Interviewer: A phenylalanine sits on the helical surface where this nanobody meets Avd, a bacterial diversity-generating retroelement protein.

The target is: MVELSRMEVRADDVIQYGYIAVKQFPKSEKFVLATRITDTMWELAALISSAIDAQYNSDKIKLMKEADRELRKLRIMVRNSMKLGFLPFKKYEHWSKLNDELGRMIGAWMRQISNRKG

The starting binder is: QVQLQESGGGTVQPGGSLKLSCSAAPEVIRRAPALGWFRQAPGQEREFVAGIITRIDLIYYADSVKGRFTISRDNAMNAVYLQMNSVKAEDTAVYYCAAIQITRSSRQTIAIIYWGQGTQVTVSS

The predicted pose of the binder on its target:
């Protein structure tokens, strides 16, 4: 079972590590990609926070589906950062692990809410 | 219909200082995920000079200007600035303000760059 407080902590871990990673991007070509990544991470965090605060399970599931889509976009940008040489493989690997853990928590939480009775 | 407007360009001696300003409709500057300055010298490609990722105030500089130029913004004035100090002949260029907007869909997050008209900076004796 996924605890909601742990999901918020994992989202913060993704964001905090993302700030470290983005600071290391090569300067002249990284500005646009860093902007896209930062924007996506903030949207992801806002969606998770809104889903936790939502009153009805249908709203929680809708917001978590949106969060999952933003996380998918983030995974693509993180991989492209590594492919373009902006991000060392070791940092890419750690960031990917955080993203994957968050993704599993989002999925598990949605299943929890959807599974009303066995 | 949103326009970025640069000002402050002109002629300056080597070693001197100049401050560029960029203003726009409030929605562009206030809402932009990133703001920046680029430049283009004759016969060269447009190159990045300095930028701010506004949500976290993360500032980037090109190596060629680091320590000499400072980017800043003023949300109340809806303006972004480039303070140019210790200017060199190599800094001669048309300077462009840029605002990055994000278009978000379920499948993609795409950046669109809005450009100003440019302001000429000439460093000469």
């Amino acid at each position: 079972m996924v605890e909601l407080s742990r999901m918020e902590v994992r989202a913060d871990d993704v964001i905090q590590y993302g700030y470290i990673a983005v600071k290391q991007f090569p300067k002249s070509e990284k500005f646009v990609l860093a902007t896209r990544i930062t924007d996506t991470m903030w949207e992801l965090a806002a969606l998770i926070s809104s889903a936790i605060d939502a009153q009805y399970n249908s709203d929680k599931i809708k917001l978590m589906k949106e969060a999952d889509r933003e996380l998918r976009k983030l995974r693509i940008m993180v991989r492209n950062s590594m492919k373009l040489g902006f991000l060392p493989f070791k940092k890419y690997e750690h960031w990917s692990k955080l993203n994957d853990e968050l993704g599993r928590m989002i999925g598990a939480w949605m299943r929890q809410i959807s599974n009303r009775k066995g | 219909q949103v326009q970025l407007q640069e000002s402050g360009g002109g002629t300056v001696q080597p070693g001197g200082s100049l401050k560029l300003s960029c203003s726009a409709a409030p929605e562009v500057i206030r809402r932009a995920p990133a703001l920046g300055w680029f430049r283009q010298a004759p016969g060269q490609e447009r190159e990045f000079v300095a930028g701010i990722i506004t949500r976290i105030d993360l500032i980037y500089y090109a190596d060629s200007v680091k320590g000499r130029f400072t980017i800043s913004r003023d949300n109340a004035m809806n303006a972004v600035y480039l303070q140019m100090n210790s200017v060199k002949a190599e800094d001669t260029a048309v300077y462009y303000c840029a605002a990055i907007q994000i278009t978000r869909s379920s499948r993609q997050t795409i950046a669109i760059i809005y450009w100003g008209q440019g302001t000429q900076v000439t460093v000469s004796s």

Designer: That is target Phe31, with each chain numbered sequentially. All structures and binding outcomes here are computed, with nothing measured experimentally.

Interviewer: The first step makes binder changes Gly51→Asn, Tyr60→Ile, Arg104→Ile and Ser106→Arg. Tyr60 rests against target Phe31, Arg104 pairs with Asp39 and Glu70, and the others make little contact. Does this enhance binding?

Designer: No, predicted binding falls sharply. No reliable pose emerges; losing the ring and the salt bridges may contribute.

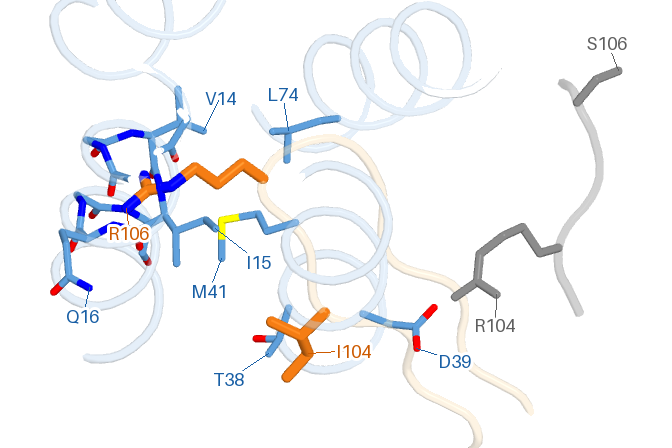
Arg104→Ile and Ser106→Arg are overlaid on the earlier pose, old side chains gray and new orange, with target residues including Thr38 and Asp39 blue. Throughout, dashed lines are the polar contacts of just the one model drawn; a bond that most other predictions lack is treated as absent in the text.

Interviewer: Are Ile52→Val and Arg107→Trp likely to hurt? The originals only graze target Phe31 and Lys73, respectively.

Designer: Yes, the prediction is far worse. The binder has no dependable placement, which those faint contacts don't explain.

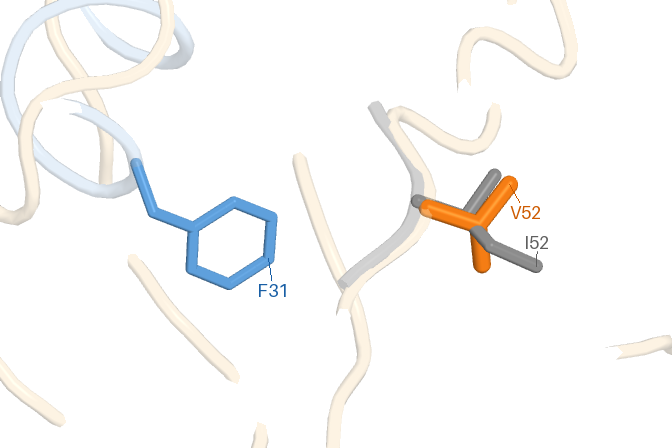
Ile52→Val is overlaid on the earlier pose beside target Phe31.

Interviewer: Consider Gln108→Glu and Thr109→Asn. Gln108 brushes target Lys73, while Thr109 hydrogen-bonds to Arg36 and Lys73. Does the pair raise, lower or preserve binding?

Designer: It raises predicted binding and becomes the current lead. Glu108 forms a salt bridge with target Arg36, and Asn109 adds hydrogen bonds to Thr40 and Glu70. Either could help on this polar patch.

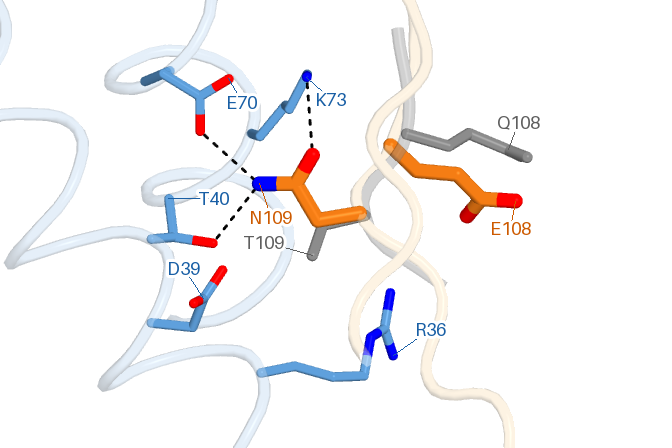
Thr109→Asn and Gln108→Glu appear with target Arg36, Thr40, Glu70 and Lys73.

Interviewer: Binder Arg55 lies against target Trp42, and Asn109 holds that network. True or false: Arg55→Lys with Asn109→Gln costs binding.

Designer: True, the model loses binding. Lys55 still meets target Trp42, but Gln109 trades Glu70 and Lys73 for bonds around Arg36 and Asp39. The longer amide probably fits less well.

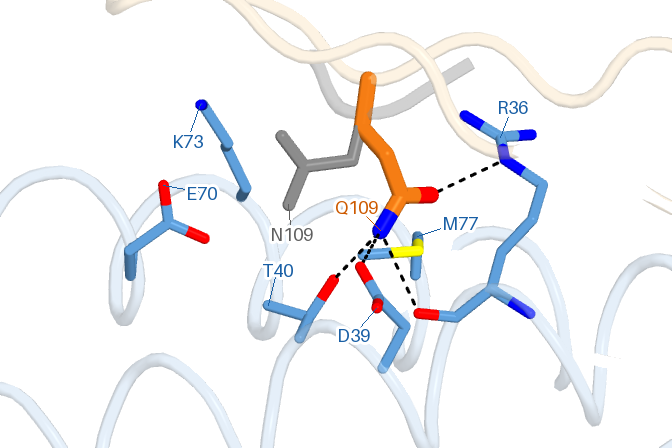
Asn109→Gln appears with target Arg36, Asp39, Glu70 and Lys73.

Interviewer: Binder Leu58 touches target Val22 and Lys23, while Gln101 has no lasting contact. True or false: Leu58→Asp with Gln101→Val strengthens binding.

Designer: False; predicted binding is essentially unchanged, so the current lead stays. Asp58 pairs with target Lys23, perhaps offsetting the Val22 contacts lost here and at binder Tyr60.

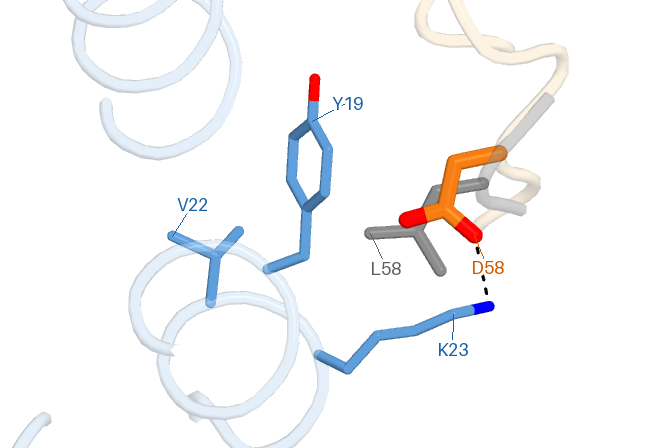
Leu58→Asp appears with target Tyr19, Val22 and Lys23.

Interviewer: Take Pro33→Arg, Ile53→Gln, Ile100→Val and Arg107→Thr. Both isoleucines press against target Phe31 and its neighbors; Pro33 skims Thr35 and Asp39, and Arg107 skims Lys73. Where does this land against the current lead?

Designer: Above it in the prediction, so all four carry forward. Binder Arg33 and Arg55 form salt bridges with target Asp39, Gln53 hydrogen-bonds to the Lys30 backbone, and binder Phe38 reaches Phe31. Charge pairing plausibly helps, though no change is isolated.

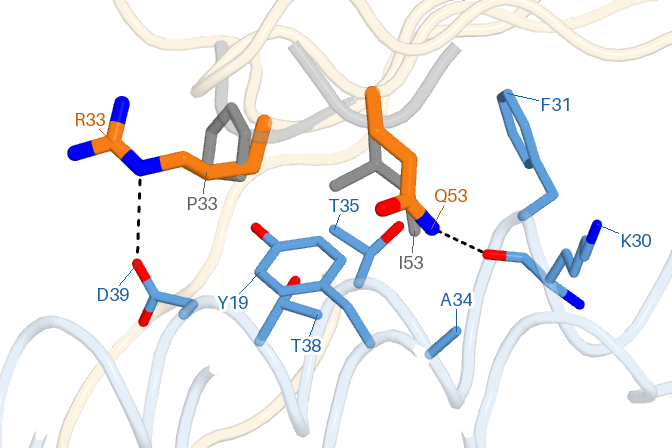
Ile53→Gln and Pro33→Arg appear with target Lys30, Phe31 and Asp39.

Interviewer: Binder Leu35 grazes target Phe31, and Ile56 contacts Tyr19. Does Leu35→Glu with Ile56→Leu enhance binding?

Designer: No, it reduces computed binding. Leu56 adds target Thr38 and Trp42, but binder Gln53 and Tyr60 lose hydrogen bonds to the Lys30–Phe31 backbone. That loss, or putting charge in a hydrophobic position, may outweigh the extra packing.

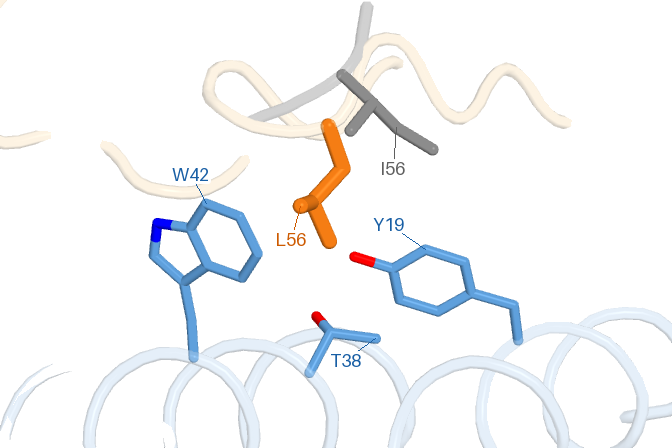
Ile56→Leu appears with target Tyr19, Thr38 and Trp42.

Interviewer: Binder Arg104 now pairs with target Asp39, Glu43 and Glu70, while Ile113 hardly reaches Val32. Is Arg104→His with Ile113→Trp likely to hurt?

Designer: Yes, the predicted loss is large. His104 offers hydrogen bonds in place of salt bridges. Trp113 meets target Phe31 and Val32, but binder Tyr60 loses its bonds to the target backbone. Shorter, mostly neutral histidine probably serves the acidic cluster poorly, though tryptophan's bulk may also matter.

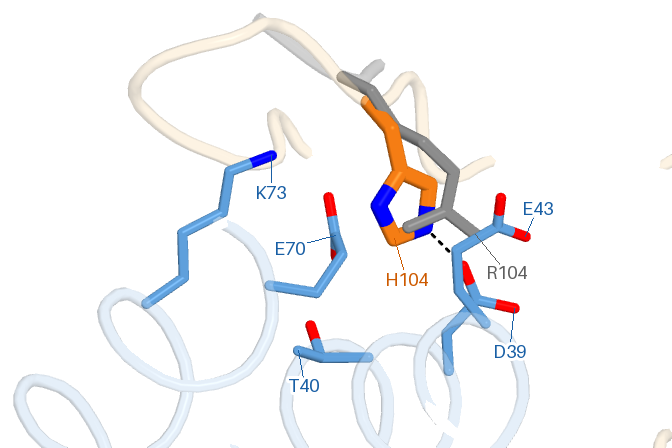
Arg104→His appears with target Asp39, Glu43 and Glu70.

Interviewer: Consider Leu35→Phe, at the fringe of target Phe31, with Asn109→Gln, replacing the partner of Thr40, Glu70 and Lys73. Does binding rise, fall or hold?

Designer: It falls in the model. Binder Phe35 gains no contact, Gln109 again misses target Glu70 and Lys73, and the bonds to the Lys30–Phe31 backbone disappear. The repeat suggests that length matters at 109.

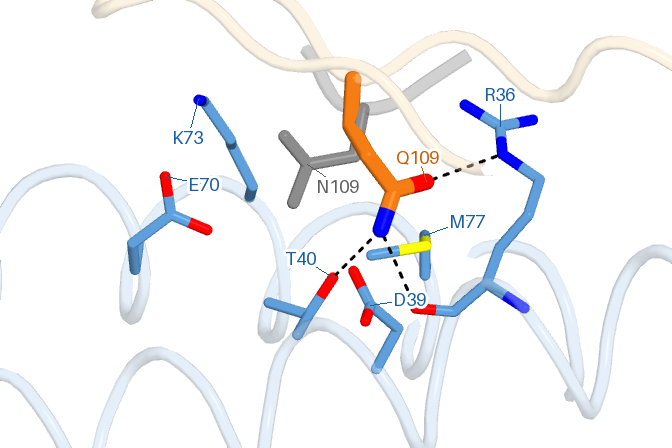
Asn109→Gln appears with target Arg36, Thr40, Glu70 and Lys73.

Interviewer: Binder Gly36 and Ile110 lightly brush target Phe31 and Arg36, respectively. True or false: Gly36→Ser with Ile110→Tyr costs binding.

Designer: True, much of the predicted binding is lost. No convincing complex forms. Larger side chains might disturb the loops, but the contacts don't settle it.

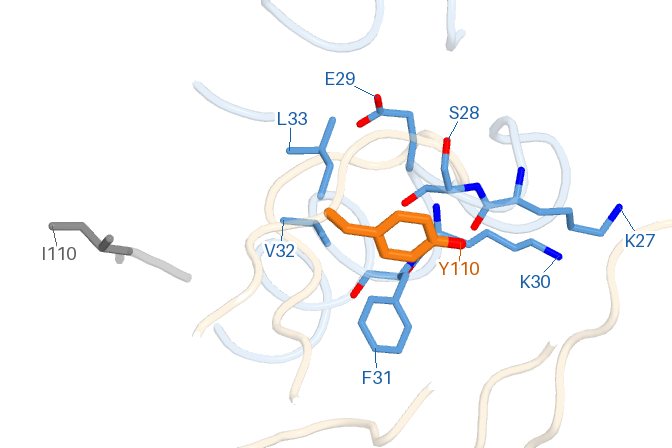
Ile110→Tyr is overlaid on the earlier pose with target Lys30, Phe31 and Val32.

Interviewer: Binder Gln53 bonds to the target's Lys30 backbone, and Ile102 lies across Thr35, Arg36 and Asp39. True or false: Gln53→Ile with Ile102→Arg strengthens binding.

Designer: False; it is predicted to be far weaker, with no trustworthy pose. Isoleucine's side chain cannot hydrogen-bond, and arginine may be repelled by target Arg36.

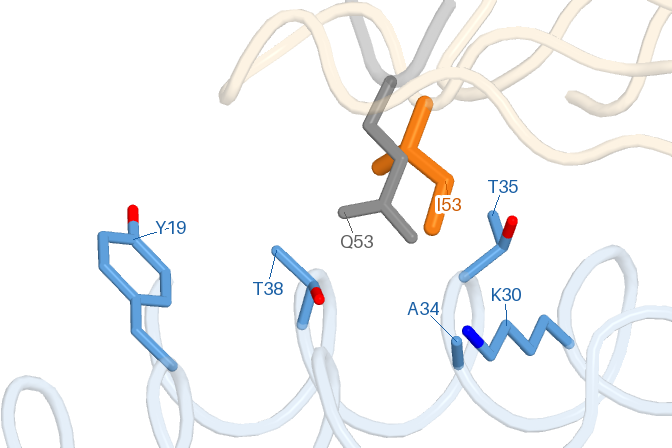
Gln53→Ile appears with target Lys30, Ala34, Thr35 and Thr38.

Interviewer: Take Leu35→Phe, Gln53→Ile, Val100→Leu and Glu108→Tyr. Gln53 holds target Lys30 and Val100 meets Phe31, while Leu35 and now Glu108 make only glancing contact. Where does this variant land?

Designer: Far below the current lead, by prediction. Ile53 and Leu100 add packing around target Thr35, but the bonds to Lys30 vanish and binder Phe38 leaves Phe31. The new packing may seat the binder less well.

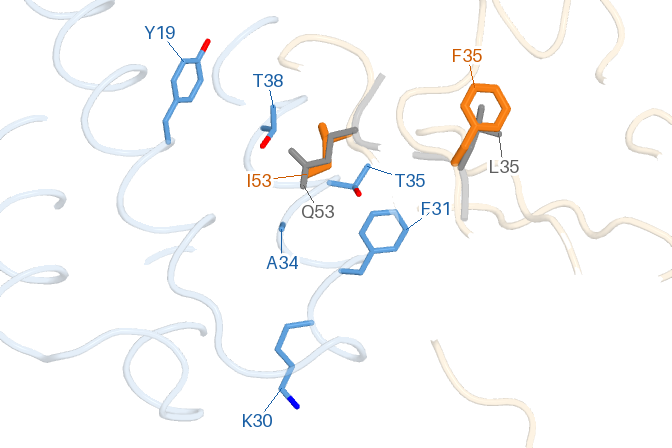
Gln53→Ile and Leu35→Phe appear with target Lys30, Phe31 and Thr35.

Interviewer: Do Leu35→Phe, Gln53→Ile, Ser106→Gly and Asn109→Gln enhance binding? Gln53 and Asn109 make the bonds described; Leu35 skims target Phe31, and Ser106 skims Arg69 and Lys73.

Designer: No, modelled binding drops steeply. Ile53 and binder Tyr60 lack bonds to target Lys30, while Gln109 gives up Glu70 and Lys73. Disturbing both patches may compound the cost.

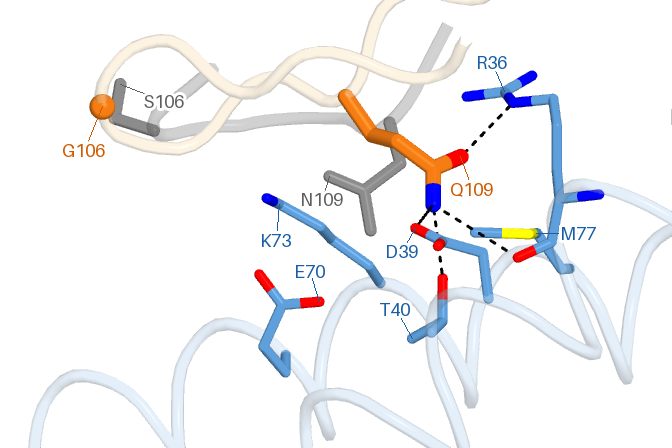
Asn109→Gln and Ser106→Gly appear with target Arg36, Glu70 and Lys73.

Interviewer: Are Ala34→Thr, Val100→Leu, Asn109→Leu and Ile113→Asn likely to hurt? Binder Ala34 and Val100 sit against target Phe31, Asn109 holds its polar network, and Ile113 grazes Val32.

Designer: Yes, a large loss is expected. The pose is uncertain, but crowding target Phe31 and removing the binder's amide at 109 are plausible causes.

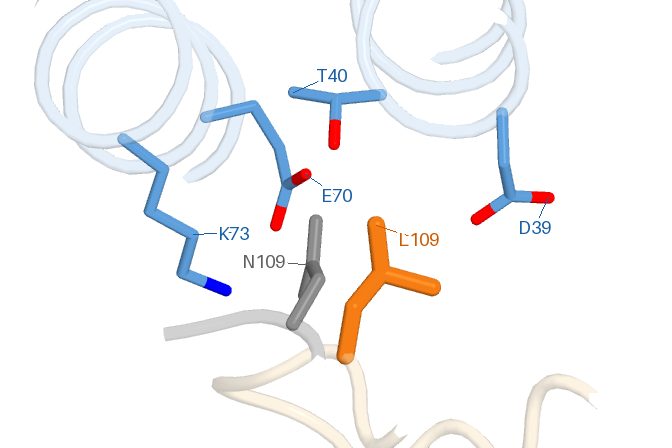
Asn109→Leu is overlaid on the earlier pose with target Thr40, Glu70 and Lys73.

Interviewer: Consider Val28→Leu and Ile110→Arg. Val28 has no consistent contact, and Ile110 just reaches target Arg36. Do they raise, lower or preserve binding?

Designer: They raise predicted binding and join the current lead. Neither gains a contact itself. Binder Arg33 and Arg55 settle against target Asp39, while binder Phe48 and Tyr60 lose some contacts, so the gain has no clear explanation.

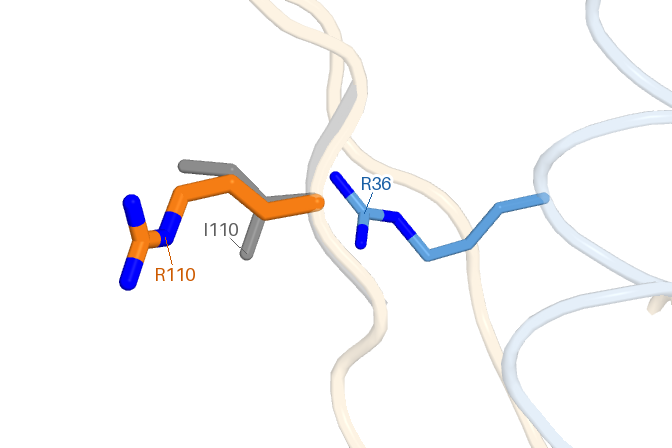
Ile110→Arg appears with target Arg36.

Interviewer: Which design is best overall?

Designer: That one, predicted to be far better than the start: QVQLQESGGGTVQPGGSLKLSCSAAPELIRRARALGWFRQAPGQEREFVAGIQTRIDLIYYADSVKGRFTISRDNAMNAVYLQMNSVKAEDTAVYYCAAVQITRSSTENRAIIYWGQGTQVTVSS

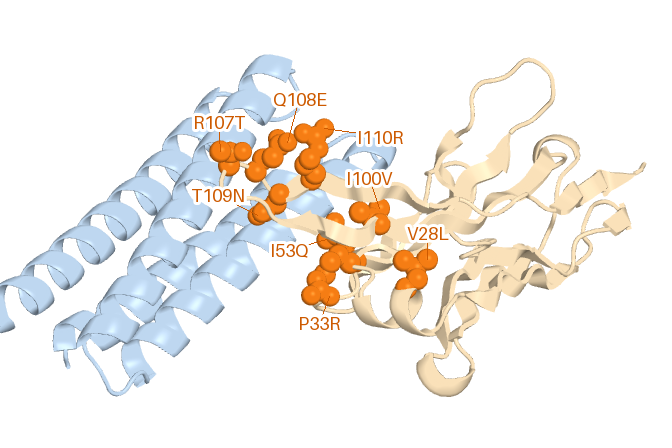
The final complex shows the target pale blue, the binder pale orange, and side chains differing from the start as orange spheres.

Interviewer: What does this target want from a binder?

Designer: The predictions favor arginines at binder positions 33, 55 and 104, facing the acidic patch of target Asp39, Glu43 and Glu70. They favor a short amide, Asn109, linking target Thr40, Glu70 and Lys73, and hydrogen-bond donors, Gln53 and Tyr60, for the Lys30–Phe31 backbone. Around target Phe31 and Thr35, they favor nonpolar packing from binder Ala34, Phe38, Val100 and Ile102.

Because the changes come in groups, each preference is an inference. On that basis, the predictions argue against removing the charge at binder 104, lengthening the amide at 109, or trading the hydrogen bond at 53 for more hydrophobic contact.